# Side-chain replacements in a minibinder against an IclR-type HTH protein

The target is an HTH iclR-type domain-containing protein from Betaproteobacteria. Its binding site is mostly helical, with leucines and aromatic side chains bordered by polar and charged ones.

Target sequence: MDEPNDQVLLAVLAQLWQAALKDRERPWSLTRLSKQSGVPMSSLRRWLSYLRASALVEVAMREDGCVGTAWLTEEGLCACGELFAA

Starting binder, 70 residues: SLEELIDFFGELIPAFKKYVKKYENELAAETSSKNKAKLKLRIKRIKGLIEKVKADRQEVIKEYERELNQ

Predicted starting complex, target first:
Amino acid sequence: MDEPNDQVLLAVLAQLWQAALKDRERPWSLTRLSKQSGVPMSSLRRWLSYLRASALVEVAMREDGCVGTAWLTEEGLCACGELFAA
Amino acid sequence: SLEELIDFFGELIPAFKKYVKKYENELAAETSSKNKAKLKLRIKRIKGLIEKVKADRQEVIKEYERELNQ
Repeated sequence: MDEPNDQVLLAVLAQLWQAALKDRERPWSLTRLSKQSGVPMSSLRRWLSYLRASALVEVAMREDGCVGTAWLTEEGLCACGELFAA
Repeated sequence: SLEELIDFFGELIPAFKKYVKKYENELAAETSSKNKAKLKLRIKRIKGLIEKVKADRQEVIKEYERELNQ
């Protein structure tokens, strides 16, 4: 059974928010995001593509094509701040 | 695809509504007037995000319908 999509989305956003809190200029790798969110890589890539299409996230792929990074846009930071900040 | 994007926006709306409910419950239990004001502002801002997502979703639906009419 797949997890509810809203829980997966919030888990991914929460980890992108944690990465921004830690060091806004050093985005996390997709591997790290997968591990920290508990979301399998194939699902993570699908959700990141949707988040990118919604302008909340950017994704950069390395030239070797195997490793990428993702980070919150300014709009994504604003949304996650309202959702997650204490 | 446009159809997938419409579905994705449709998942964001209930996700953000769960956070509104979470903070409304916290507001009801809060006793500090300063903290109440902070929670009220956060709720208002998340509701604004929901309205933005609804508007964005509607724009994609319009574009999808235009493509179907070609």

The binder's first helix lies against target residues including Asp6, Leu9, Leu10, Trp47, Tyr50 and Leu83, while its second meets the stretch from Glu75 to Ala86. All structures and binding outcomes here are computed, with no experiment behind them. Each round makes one replacement in the parent, meaning the best design so far.

## Round 1: F16E

Phe16, in the binder's first helix, rests against target Leu83. With glutamate in its place, the binder is predicted to end up binding far worse. No reliable bound arrangement emerges, probably because a charged carboxylate is costly to bury against a leucine. Phe16 stays.

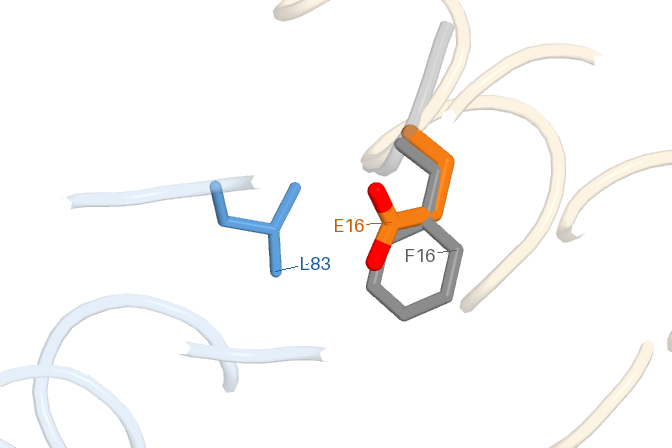
F16E laid onto the parent's pose near target Leu83, with the old side chain gray, the new one orange and the target residue blue. These views use one predicted model apiece and draw its polar contacts as dashes; only those that persist from model to model count as bonds in the text.

## Round 2: E11D

Glu11, in the first helix, touches target Asn5. On shortening it to aspartate, predicted affinity increases. Asp11 keeps the contact and adds a hydrogen bond to Asn5. Since the charge is unchanged, the likely gain is geometric, with the shorter chain placing its carboxylate better for the amide. E11D is carried forward.

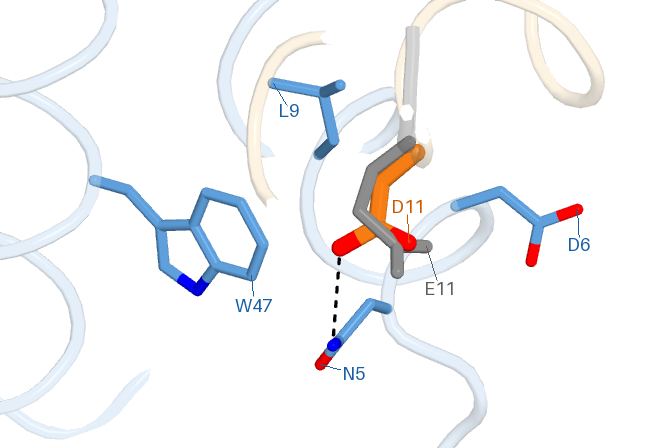
E11D with target Asn5, Asp6, Leu9 and Trp47.

## Round 3: L12I

The first helix's Leu12 sits against target Leu9. Replacing it with its isomer, isoleucine, appears highly detrimental to predicted binding. The variant has no dependable docked structure. Isoleucine branches closer to the backbone, so the problem is plausibly one of shape. The parent keeps Leu12.

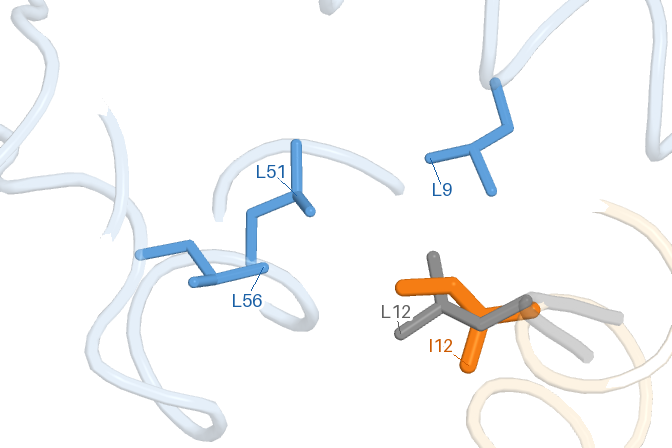
L12I with target Leu9, Leu51 and Leu56.

## Round 4: E4W

Glu4, near the start of the first helix, lies against target Tyr50 and hydrogen-bonds to it. Relative to the parent, tryptophan here greatly weakens the modelled association. The binder cannot be placed with confidence, and one possibility is that the large indole does not fit beside Tyr50. The replacement is dropped.

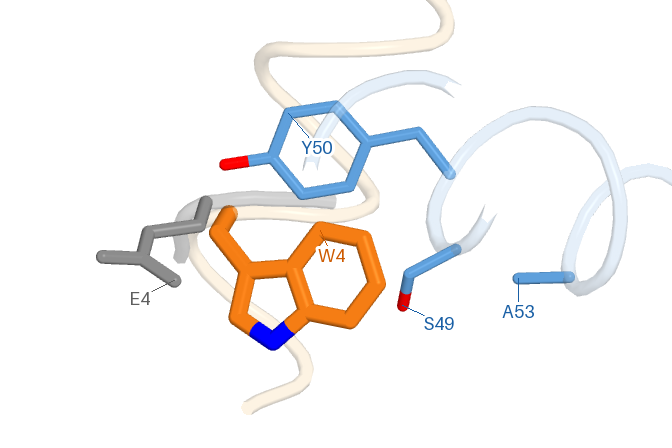
E4W with target Ser49, Tyr50 and Ala53.

## Round 5: K18I

Lys18, in the first helix, forms a salt bridge with target Asp6. With isoleucine there, the binder ends up binding far better in the prediction. Ile18 gives up the charge pair but packs against both Asp6 and Leu10 of the target. Covering the leucine is probably worth more than a flexible salt bridge that competes with water. K18I joins E11D in the parent.

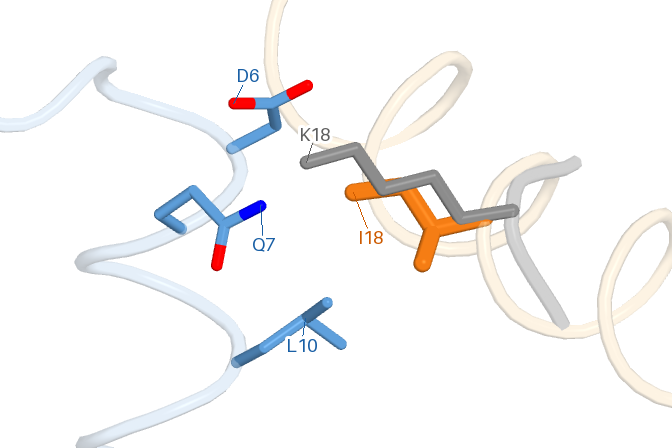
K18I with target Asp6, Gln7 and Leu10.

## Round 6: A15G

The first helix's Ala15 nestles against target Asp6 and Leu10. If it becomes glycine, affinity is expected to fall sharply. No credible complex results. Glycine removes the contacting methyl group and also favors helices less than alanine does, and either effect could be responsible. Ala15 is retained.

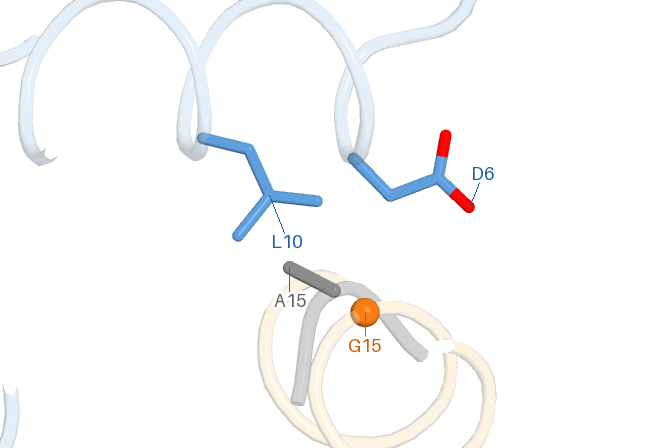
A15G laid onto the parent's pose, with target Asp6 and Leu10.

## Round 7: Y19F

Tyr19, in the first helix, contacts target Leu10, Leu83 and Phe84. Removing its hydroxyl to give phenylalanine appears very damaging to computed binding, and the binder's position becomes uncertain. The contacts do not explain this, since Tyr19 shows no hydrogen bond to the target. The tyrosine stays.

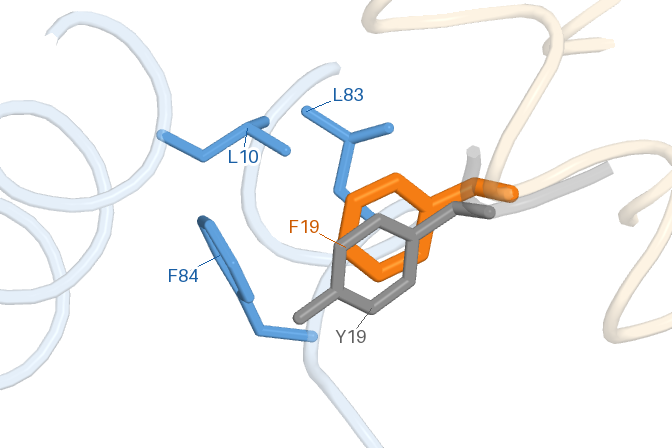
Y19F with target Leu10, Leu83 and Phe84.

## Round 8: P14S

Pro14 lies within the first helix and touches target Asp6. Compared with the parent, serine here strengthens the predicted association. Ser14 keeps that contact and hydrogen-bonds to Asp6, while binder Leu12 now also reaches target Leu56. The new bond probably helps, and removing a proline may let the helix settle more closely. P14S is carried forward with E11D and K18I.

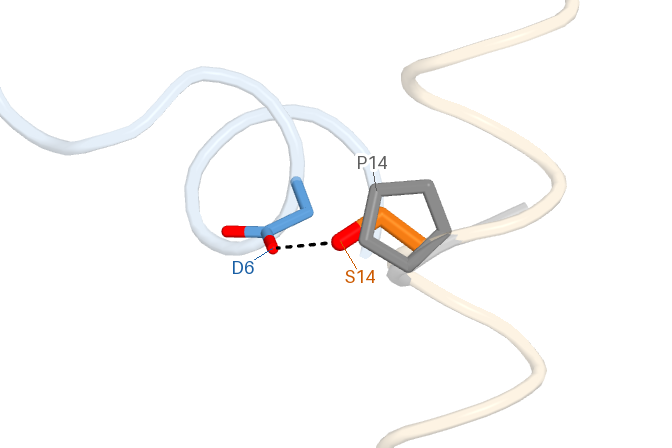
P14S beside target Asp6.

## Round 9: F8N

The first helix's Phe8 sits among target Leu9, Trp47, Tyr50 and Leu51. With asparagine instead, the binder is modelled as binding far worse. Asn8 touches only Tyr50, to which it hydrogen-bonds. Elsewhere, binder Glu4 stops packing against Tyr50, and binder Arg42 gains a hydrogen bond to the backbone of target Ala86. These polar bonds apparently cannot make up for a vacated hydrophobic pocket. Phe8 remains.

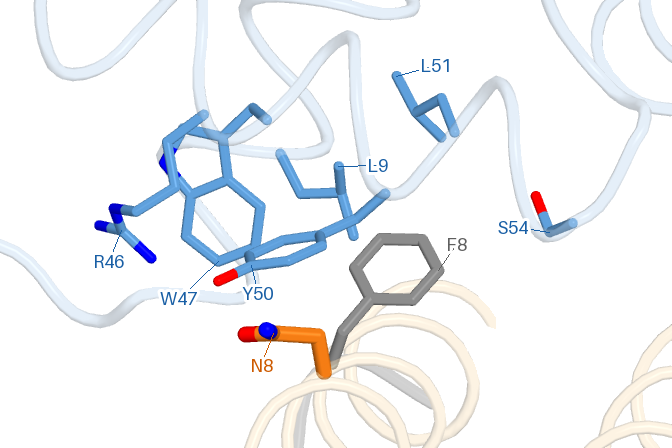
F8N with target residues including Leu9, Trp47, Tyr50 and Leu51.

## Round 10: K38E

Lys38, in the second helix, has no lasting contact with the target in the parent. When glutamate reverses its charge, predicted affinity stays about level. Glu38 finds no steady partner either, which probably explains why the charge matters so little. The parent is unchanged.

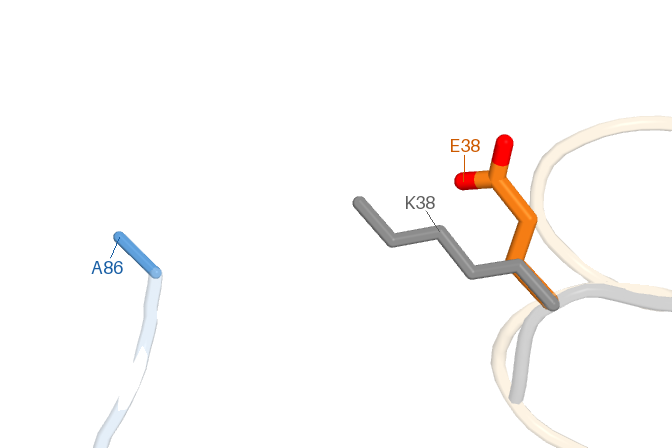
K38E near target Ala86.

## Round 11: G48E

Gly48, also in the second helix, makes no regular contact with the target. Glutamate here appears inconsequential for predicted binding. Glu48 likewise stays clear of the interface, and any helix stabilization from replacing glycine does not show in the outcome. The replacement is not kept.

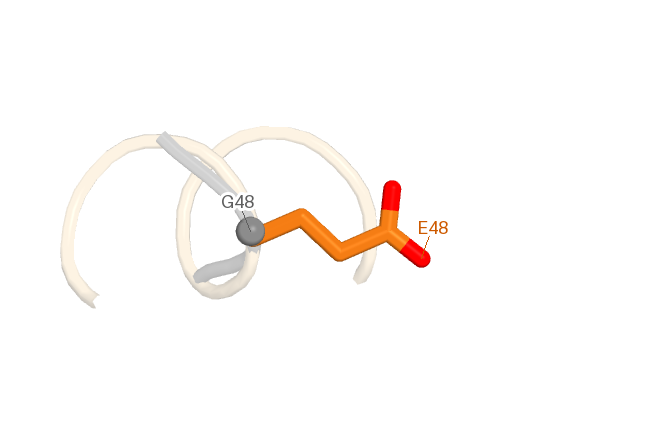
G48E, with no target residue near enough to be drawn.

## Round 12: L49F

The second helix's Leu49 rests on target Ala79. Relative to the parent, phenylalanine leaves the computed association essentially unaltered. Phe49 reaches target Cys78 as well as Ala79, and binder Arg42 gains packing against target Glu82, but binder Asp11 loses its contact with target Trp47. The gains and the loss may offset each other. Leu49 stays.

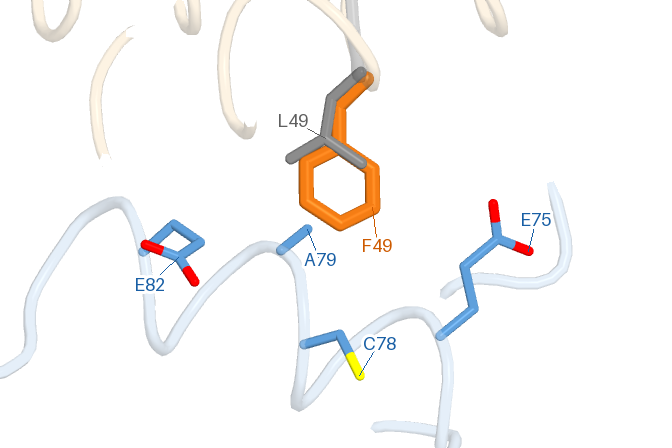
L49F with target Glu75, Cys78, Ala79 and Glu82.

## Round 13: L12I

Isoleucine is tried again at position 12, now in a parent carrying Ile18 and Ser14, where Leu12 touches target Leu9 and Leu56. The binder is predicted to end up binding worse. Ile12 holds on to Leu9 but loses Leu56, supporting the inference that leucine's shape spans this surface better. Leu12 is retained.

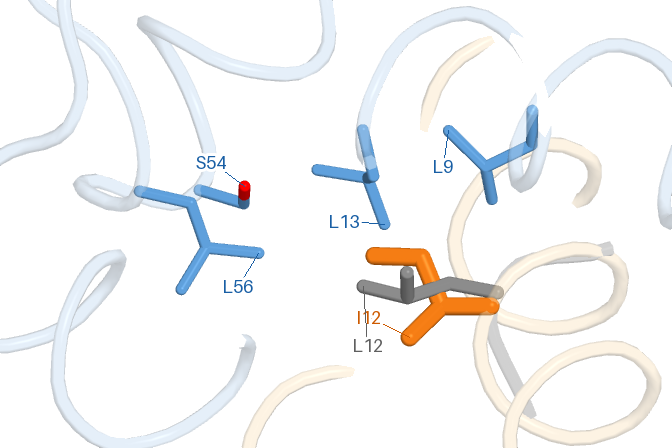
L12I with target Leu9, Leu13, Ser54 and Leu56.

## Round 14: Y23M

Tyr23, in the first helix, hydrogen-bonds to the backbone of target Leu83. With a change to methionine, affinity is expected to decrease. Met23 lies against Leu83 but has no hydroxyl to offer its backbone, suggesting that the directed bond contributes more than nonpolar contact does here. The parent keeps Tyr23.

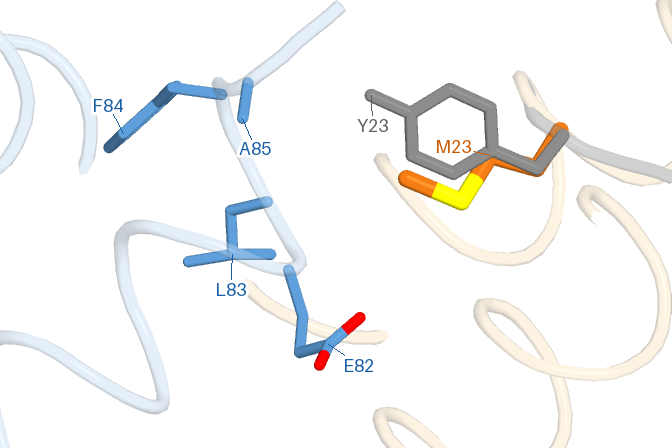
Y23M with target Glu82, Leu83, Phe84 and Ala85.

## Round 15: F8E

Binder Phe8, surrounded by target Leu9, Trp47, Tyr50 and Leu51, now becomes glutamate. This appears severely detrimental to modelled binding. Glu8 forms a salt bridge with target Arg46 and still touches Trp47 and Tyr50, but loses the leucines. Binder Glu4 lets go of Tyr50, and binder Arg42 trades a hydrogen bond to the target backbone at Glu82 for one at Ala86. As with asparagine, lost hydrophobic packing is the likely cost. F8E is set aside.

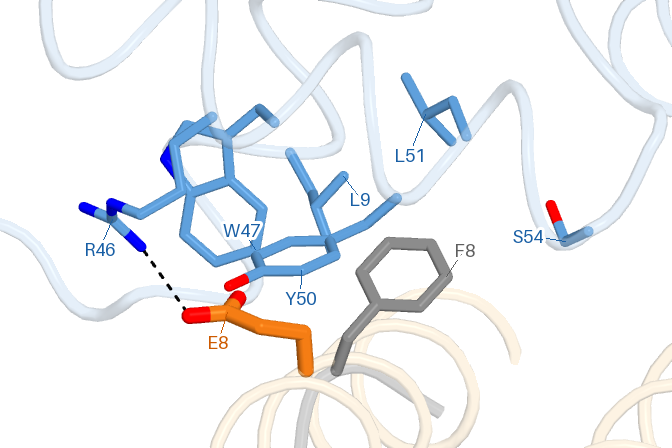
F8E with target residues including Leu9, Arg46, Trp47, Tyr50 and Leu51.

## Round 16: A15M

Binder Ala15 touches target Asp6 and Leu10. Against the parent, the longer methionine weakens the predicted association. Met15 contacts target Leu9, Leu10 and Leu13 but no longer Asp6, and binder Ile18 loses its hold on Leu10. The larger side chain may crowd out its neighbor one helical turn away. Taken with the glycine result, this suggests a space suited to alanine, which stays.

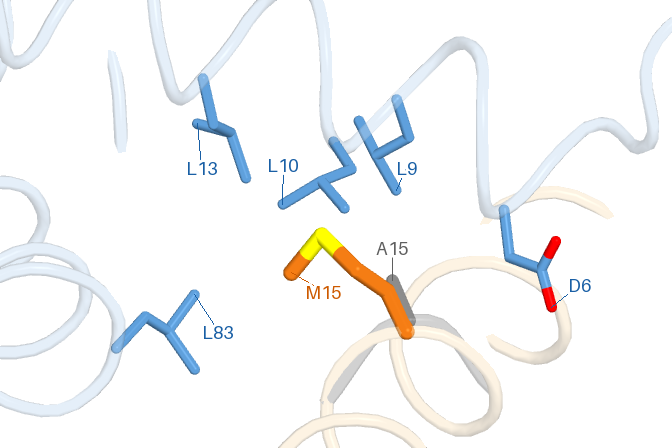
A15M with target Asp6, Leu9, Leu10, Leu13 and Leu83.

## Round 17: I18Y

Binder Ile18 lies against target Asp6 and Leu10. With tyrosine there, the binder is expected to bind about as well as before. Tyr18 exchanges Asp6 for target Gln7 and keeps Leu10. Isoleucine and tyrosine both cover this leucine whereas lysine does not, so that is probably the position's main job. Ile18 remains in the parent.

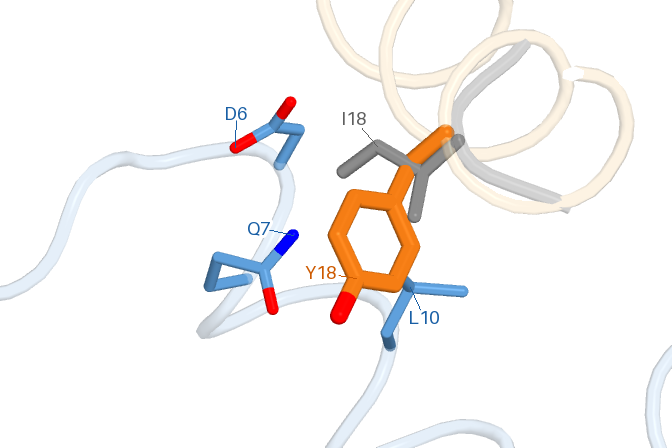
I18Y with target Asp6, Gln7 and Leu10.

## Round 18: F9Y

Phe9, in the first helix, touches target Ser54. If it becomes tyrosine, affinity is predicted to stay put. Tyr9 keeps the contact, and binder Phe8 now also meets Ser54. The added hydroxyl makes no bond to the target and seems simply to be tolerated. The parent keeps Phe9.

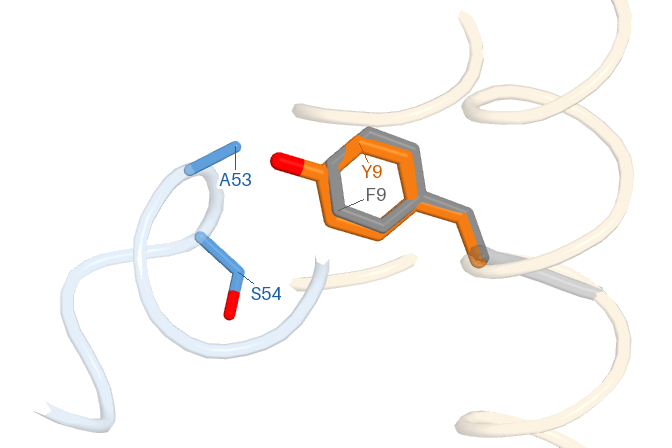
F9Y with target Ala53 and Ser54.

## Round 19: E4K

Binder Glu4 packs against target Tyr50 and hydrogen-bonds to it. Relative to the parent, lysine does not appreciably alter the modelled association. Lys4 keeps the packing without the hydrogen bond, so neither that bond nor the negative charge seems essential. Given the tryptophan result, a slender, flexible side chain may matter more. Glu4 stays.

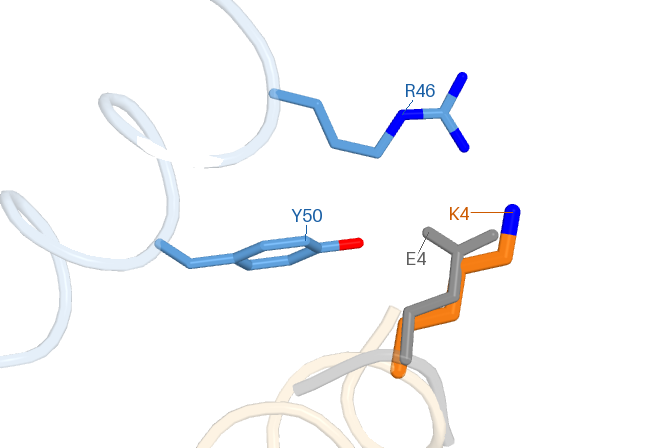
E4K with target Arg46 and Tyr50.

## The resulting design

The best design is the one from round 8, carrying E11D, P14S and K18I. It has a confidently modelled interface and is predicted to bind far better than the starting binder.

Final sequence: SLEELIDFFGDLISAFKIYVKKYENELAAETSSKNKAKLKLRIKRIKGLIEKVKADRQEVIKEYERELNQ

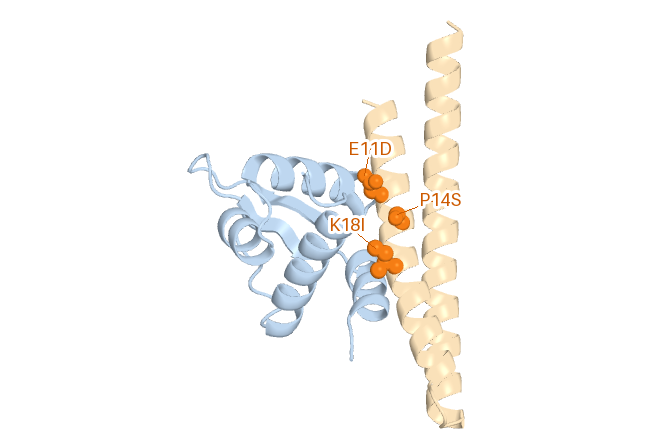
The whole final complex, with the target pale blue, the binder pale orange and the side chains of Asp11, Ser14 and Ile18 as orange spheres.

## What this target wants from a binder

The predictions favor a closely fitted hydrophobic face on the binder's first helix. Phe8 fills the pocket formed by target Leu9, Trp47, Tyr50 and Leu51, Leu12 spans target Leu9 and Leu56, and Phe16 covers target Leu83. Target Leu10 is best served by a small Ala15 together with a larger side chain at position 18, where isoleucine and tyrosine do about equally well. Tyrosine is preferred at position 23, probably for its bond to the target backbone, and at position 19, for reasons the contacts leave open.

Beside this face, the predictions favor short hydrogen-bonding side chains, with Asp11 meeting target Asn5 and Ser14 meeting target Asp6. On the second helix, Arg45 and Lys52 pair with target Glu82 and Glu75, Arg42 bonds to the target backbone, and Ile46 lies against target Glu82 and Leu83. These binder residues are never varied, so their importance is untested. There is latitude for lysine at binder position 4, tyrosine at 9, glutamate at 38 or 48, and phenylalanine at 49, each tried singly.

The predictions argue against polar or charged replacements for Phe8, glutamate at 16, tryptophan at 4, and either glycine or methionine at 15. They also call for care with conservative-looking changes such as L12I and Y19F. At positions 8 and 18, they favor covering the target's leucines over forming a salt bridge that leaves those leucines untouched.